The starting design was a 66-residue minibinder against a putative short-chain dehydrogenase/reductase family protein from Bradyrhizobium sp. STM 3809.

Target sequence: MSRNPENLRSQIELLSKDASKVDPFSVDAGEPDSIAQFVQAAIGKSGNVDVLIYNVVALARGRPSTIQPATLTSELNINVSGALASVRAVLPDMLQRKSGTLLFSGGGWTVYPAMEFASISIGKAALRSLSLMLAEELRDSGVRAGMVTIIGAVEAGAPFDPQKIGRSFDDLYRQPTDQFPAEIYFRGT

Starting design: MSAEVFDFPPPSRRFIVVDKAGEIGDALRRLIDGEDEEEIEEEVEENLSPASKAIYFFLRNRLKNS

Folding the sequences together gives this model.
């Protein structure tokens, strides 16, 4: 509460008049029906949704030859089925309005798989494939889909400026729908 | 996993953010509730993944630029 608190409070109060907001809650990773249920509940109470941001990360360390198949299945449920369930919950209304934005996030493992994190590397690659296909399917519908891959040094002390990347997200969001890129990369260095 | 809807000022936009454990949503709600922005920023910088940080700041910029 340091800068211009009265102006921010007024804008926040306007945003908070939506009595349909759904409180955050935790779900079991890898349960697509739970993800769909949470998204549907948020839509039902809040009305239409203009932007879906899907940003779920579940780290599980393991090399490809040693991860359990159930770990991979859970990661695919998070990154593919859960993302798809979320899209299916919001997309019909977006198509009717001919307006909407779907944003999916990934890290460097989306394009540079890491041997020590095989399951999430596979999951993010699959999410990228889903996002690219959605962007193609939705062309000319008024709805856009974008895969946002944030490639940075993930180690402590590496240069990474998330506020600058946040502004770049805003620049992406402001693009006209007919020029919206299906995929963009942000690098932290 | 959590899902939270935020309405942003003009152009009026209703966002749903799906993330693990509601980290982004929790930070935004604290900001909306009037908690100290610098304290929130420090916790975001310290505790959230690079993607989650970037998304938090994107959404915070939406609040400020309206």
């Amino acid at each position: 509460m340091s800068r211009n608190p009265e102006n921010l409070r007024s804008q926040i109060e306007l945003l908070s008049k939506d009595a349909s907001k759904v409180d955050p809650f935790s779900v079991d990773a890898g349960e697509p029906d739970s993800i769909a249920q949470f998204v549907q509940a948020a839509i039902g109470k809040s009305g239409n949704v203009d932007v879906l941001i899907y940003n779920v990360v579940a780290l599980a360390r393991g090399r490809p030859s040693t991860i359990q198949p159930a770990t991979l299945t859970s990661e695919l449920n998070i990154n593919v089925s859960g993302a798809l369930a979320s899209v299916r919950a919001v997309l019909p209304d977006m198509l009717q309005r001919k307006s909407g934005t779907l944003l999916f996030s990934g890290g460097g493992w989306t394009v540079y798989p890491a041997m020590e994190f095989a399951s999430i590397s596979i999951g993010k690659a699959a999410l990228r494939s889903l996002s690219l296909m959605l962007a193609e399917e939705l062309r000319d519908s008024g709805v856009r889909a974008g895969m946002v891959t944030i490639i940075g040094a993930v180690e402590a002390g590496a240069p990474f400026d998330p506020q600058k990347i946040g502004r770049s997200f805003d620049d992406l969001y402001r693009q006209p729908t007919d020029q919206f890129p299906a995929e963009i990369y942000f690098r932290g260095t | 996993m959590s899902a939270e809807v935020f309405d942003f000022p003009p152009p009026s936009r209703r966002f749903i953010v799906v993330d693990k454990a509601g980290e982004i949503g929790d930070a935004l709600r604290r900001l909306i509730d009037g908690e100290d922005e610098e304290e929130i920023e420090e916790e975001v910088e310290e505790n959230l993944s690079p993607a989650s940080k970037a998304i938090y700041f994107f959404l915070r910029n939406r609040l400020k630029n309206s």

All structures and outcomes described here were computed rather than measured.

The binder's second strand lay alongside a target strand, with R14, I16 and V18 forming backbone hydrogen bonds to the target's D50, V51, I53 and N55. Its third helix set A54, I55, F57 and F58 against a surface including the target's I53, P162, I165, F169 and Y173. Each round made substitutions in the working design, the best binder so far, and was judged against it.

Round 1 modified the binder through K20V and E35V, and predicted affinity held about steady. In the loop after the second strand, K20 had only grazed the target's N55 to A58, whereas valine rested against target V56. Binder position 35, in another loop, made no lasting contact either way. The small hydrophobic gain apparently counted for little, and neither substitution was kept.

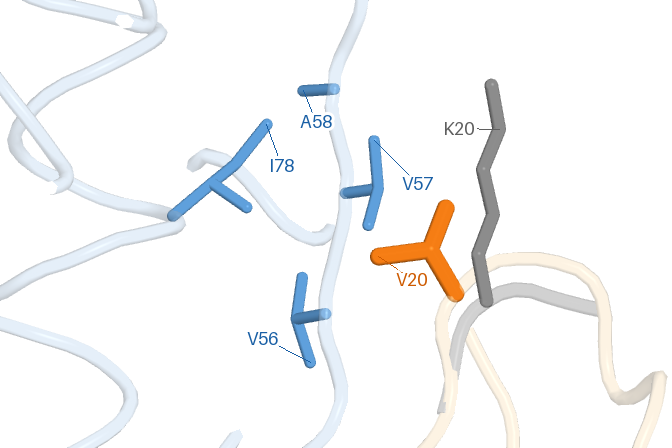
K20V beside target V56, V57 and A58, with the old side chain gray, the new one orange and the target's residues blue. Here and below, any dashes link polar atoms that lie close in one sampled model; a bond that most other predictions lack is treated as absent in the text.

Once R14V and S66Q were in the sequence for round 2, predicted affinity was lower. On the second strand, V14 preserved the backbone pairing and met target V49, but lost arginine's hydrogen bond to the backbone of target S46 and its contact with N48. That target loop probably suits a long polar side chain, especially as the other change, at the binder's tail, made no steady contact. Both were dropped.

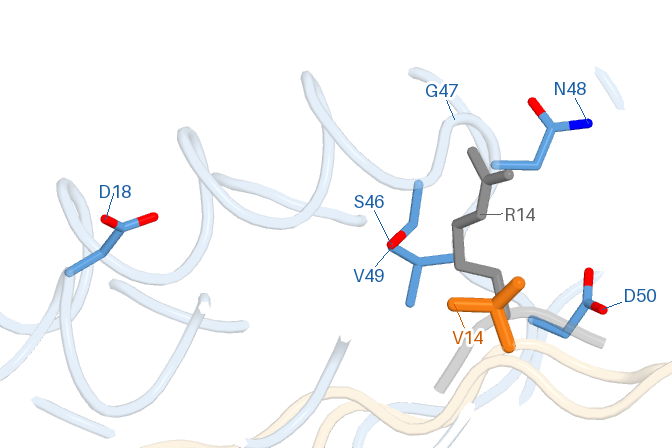
R14V beside target S46, N48, V49 and D50.

A quick pass on D19W and E35Y in round 3 suggested weaker binding in the model. At the end of the second strand, tryptophan merely brushed target N55 and V56, as aspartate had, and binder position 35 still had no stable partner. The contacts did not explain the decline, and the pair was set aside.

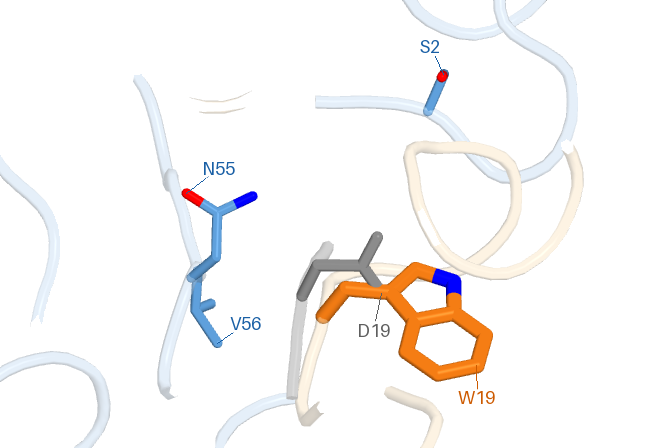
D19W near target N55 and V56.

Round 4 brought in I16N and K20L, and predicted affinity fell sharply. The variant could not be placed on the target with confidence, so its contacts were unknown. Binder I16, in the middle of the pairing strand, had nestled among target V39, V49 and L52. A polar amide would plausibly be unwelcome among those hydrocarbon side chains, though the loop change may have contributed. The starting design stayed.

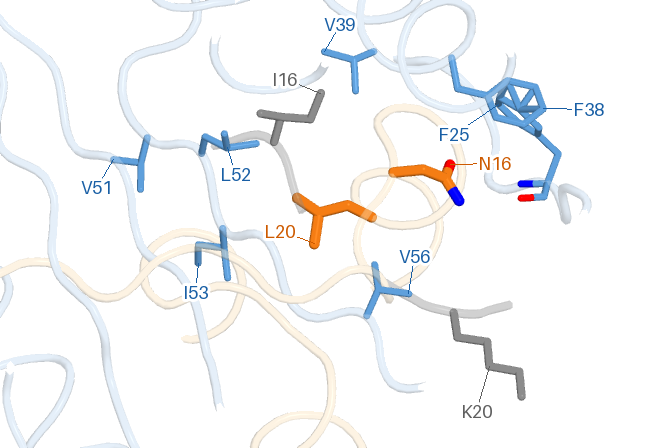
I16N and K20L laid onto the earlier design's pose, with target V39, V51, L52, I53 and V56.

With I16L and A21Y in place for round 5, predicted affinity was higher. Binder L16 kept the strand pairing and the contacts with target V49 and L52, though not V39. In the loop, Y21 skimmed the target's K21 and V22, where alanine had made no steady contact. The binder also resettled, bringing its V18 against target V56. Leucine branches farther from the backbone than isoleucine and may have fitted the pocket more comfortably, but neither substitution was tested alone. Both entered the working design.

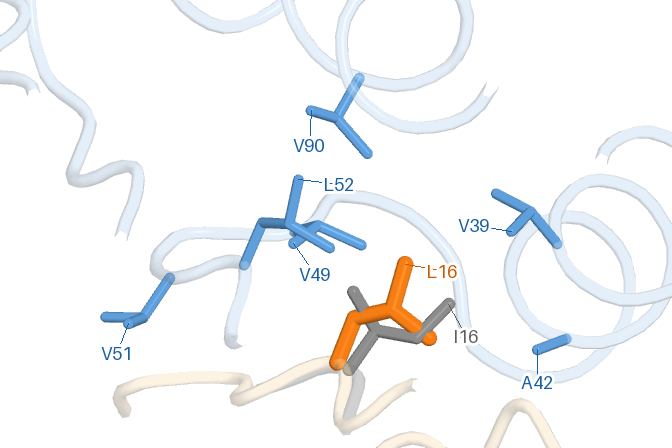
I16L among target V39, V49 and L52.

A look at L16F and I55T in round 6 pointed to weaker predicted binding. Phenylalanine reached further, adding target V39 and A42, and the binder moved. On the third helix, T55 still met target I53 but lost isoleucine's contact with N55. The ring may have been too bulky, or threonine too small and polar. Neither was retained.

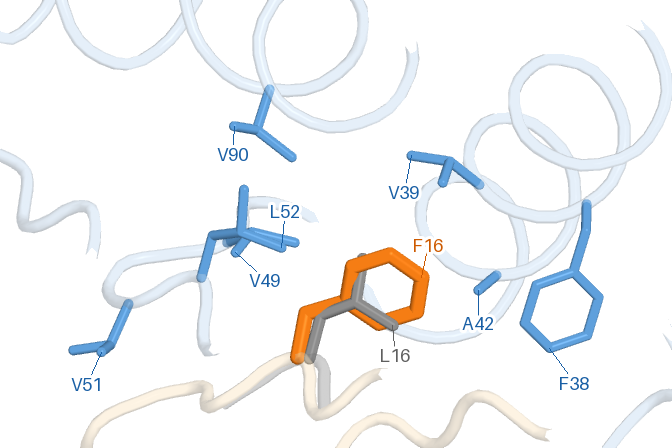
L16F near target V39, A42, V49 and L52, with the old binder laid onto the new pose.

Round 7 introduced F15V and I24F, and predicted affinity dropped steeply. On the pairing strand, F15 had bridged target V51 and Y173. Valine touched V51 and I53 but no longer reached the tyrosine, and binder F58 lost target I53. Position 24, on the binder's first helix, remained marginal. Losing an aromatic partner for Y173 was a plausible cause, and the variant was discarded.

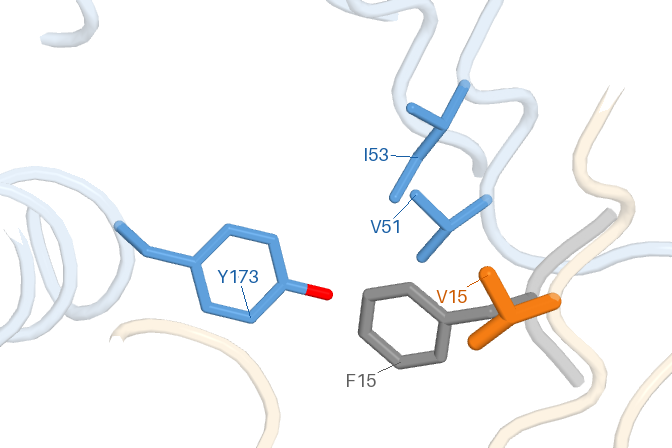
F15V with target V51, I53 and Y173.

After N47A and F57S went in for round 8, predicted affinity was lower. Position 47, on the binder's second helix, had no steady contact before or after. On the third helix, F57 had lain against target P162 and Q163, which serine scarcely reached. A broad ring covers proline well, so its removal probably mattered, although the binder also shifted and lost contacts near its N-terminus. The working design was unchanged.

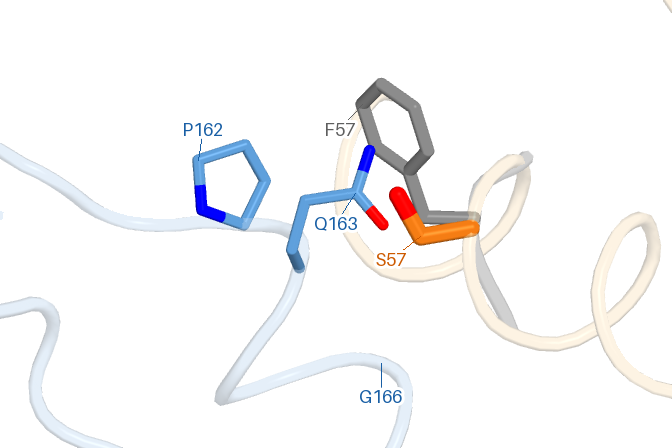
F57S opposite target P162, Q163 and G166.

A check of R13L and I24V in round 9 indicated poorer predicted binding. Early in the pairing strand, L13 stayed against target D50 and gained Y173, while binder F15 lost that tyrosine. Binder V24, like isoleucine, hardly met target N55. Leucine may have displaced a better contact while removing a positive charge beside an aspartate. Neither change was kept.

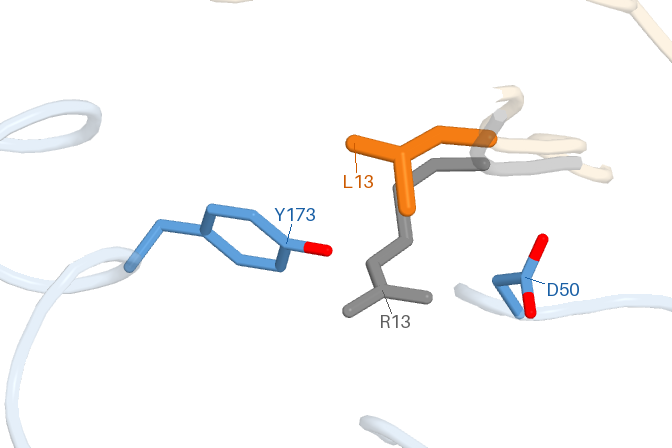
R13L beside target D50 and Y173.

Round 10 altered the binder through L16F and Y21R, and predicted affinity fell. Phenylalanine added target F38, V39 and A42, but the binder shifted, its A3 and V5 losing target V39 and A42. In the loop, R21 lost even tyrosine's light touch. This second decline with F16 suggested that the ring crowded its neighbours, though again it had a companion change. The working design kept L16 and Y21.

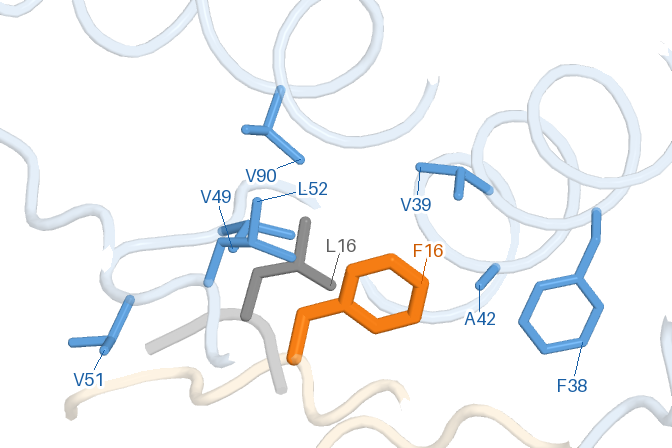
L16F among target F38, V39, A42, V49 and L52.

Once round 11 had installed V18S and N61W, predicted affinity was much lower. Binder S18 retained its strand hydrogen bonds and its contact with target Y54, but lost V56. On the third helix, W61 turned a glancing approach into packing against target R167 and D170, with a hydrogen bond to the latter. Those gains may have been outweighed by putting serine, small, polar and less suited to strands, in a hydrophobic spot. Both were rejected.

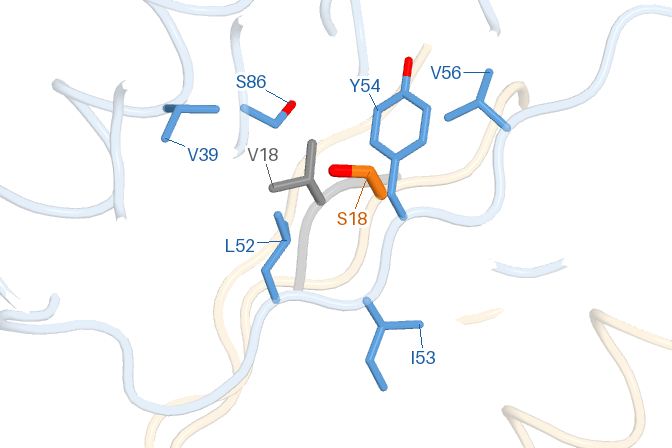
V18S near target I53, Y54 and V56.

A pass on L16A and F58V in round 12 suggested far weaker binding in the model. Binder A16 no longer reached target L52. On the third helix, F58 had spanned target I53, G166, F169, D170 and Y173, whereas valine kept only G166 and F169. Both changes probably left hydrophobic space unfilled, and their shares could not be separated. Neither went forward.

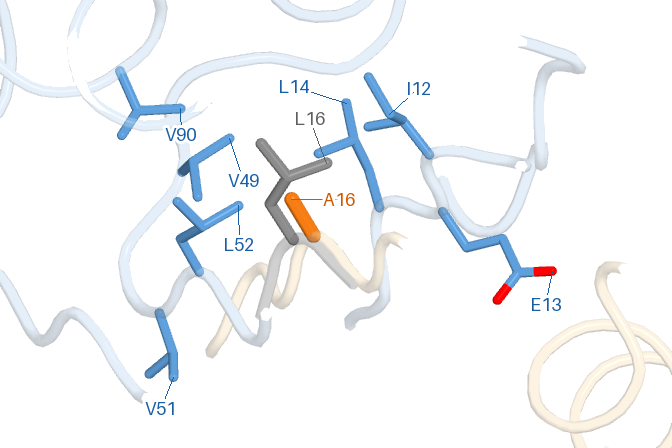
L16A with target V49, V51 and L52.

Round 13 changed the binder through R13L and A51Y, and predicted affinity fell a long way. Binder L13 again took over target Y173 from F15. Near the start of the third helix, tyrosine pressed against target G106, G107 and I150, where alanine had made only faint contact. The drop exceeded that of round 9, hinting that this site had little room for a ring. The pair was dropped.

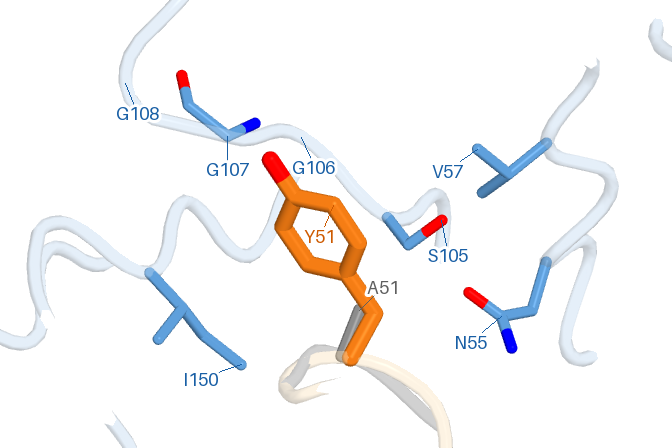
A51Y near target G106, G107 and I150.

With P50Y and F58L in the sequence for round 14, predicted affinity was far lower. At the head of the third helix, P50 had touched target A153. Tyrosine added I150, G152, F160 and a hydrogen bond to the backbone of G188, and the binder moved. Binder L58, however, held only target F169. As in round 12, losing the ring at 58 seemed costly, although replacing a helix-starting proline could also have hurt. Neither was adopted.

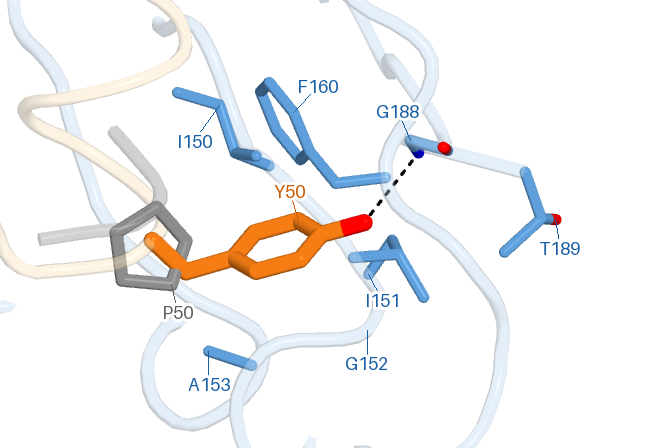
P50Y among target I150, G152, A153, F160 and G188.

A look at I55S and N65Q in round 15 pointed to much weaker predicted binding. Binder S55 only grazed target I53 and N55, which isoleucine had covered. At the end of the same helix, Q65 gained hydrogen bonds to target D170 and R174. Together with round 6, this suggested that position 55 needed hydrophobic bulk, for which peripheral hydrogen bonds were a poor exchange. The working design stood.

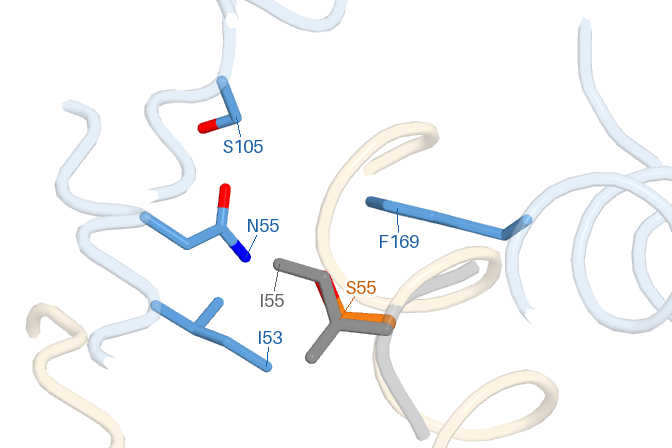
I55S beside target I53, N55 and F169.

Round 16 modified the binder through R13K and K20T, and predicted affinity rose. Binder K13 kept a positive charge against target D50. In the loop, T20 replaced lysine's glancing contacts with a backbone hydrogen bond to target N55, and both touched V57 and hydrogen-bonded to its backbone. As the binder resettled, its D19 also bonded to target N55. Threonine resembles the valine of round 1 in shape but carries a hydroxyl, which may have helped extend the pairing, though K13 could share the credit. Both were kept.

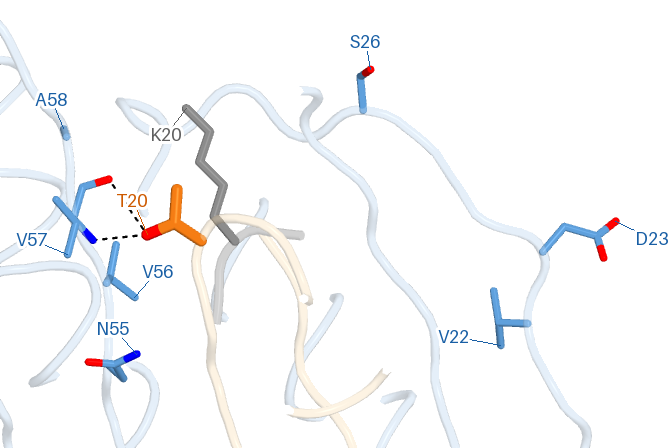
K20T beside target N55, V56 and V57.

The best design overall thus carried R13K, I16L, K20T and A21Y. It was predicted to bind far better than the start, with a confidently modelled interface.

Final design: MSAEVFDFPPPSKRFLVVDTYGEIGDALRRLIDGEDEEEIEEEVEENLSPASKAIYFFLRNRLKNS

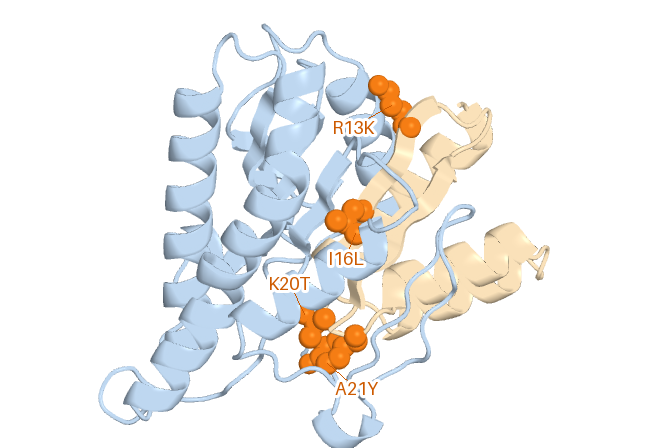
The whole final complex, with the target pale blue, the binder pale orange and the side chains that differ from the start as orange spheres.

Since substitutions came in pairs, the lessons for single positions were inferences. The predictions favored a binder strand paired with the target's D50 to N55, carrying a positive residue at 13, arginine at 14 for the target's S46 loop, and an aromatic at 15 for target Y173. They favored a medium aliphatic side chain at 16, with leucine in the best design, then valine at 18 and threonine at 20. On the third helix, they favored compact residues at 50 and 51, isoleucine at 55 over target I53, and phenylalanines at 57 and 58 against target P162 and F169. They disfavored shrinking these hydrophobic anchors or making them polar, and adding rings at 16, 50 or 51, even when those rings touched more of the target.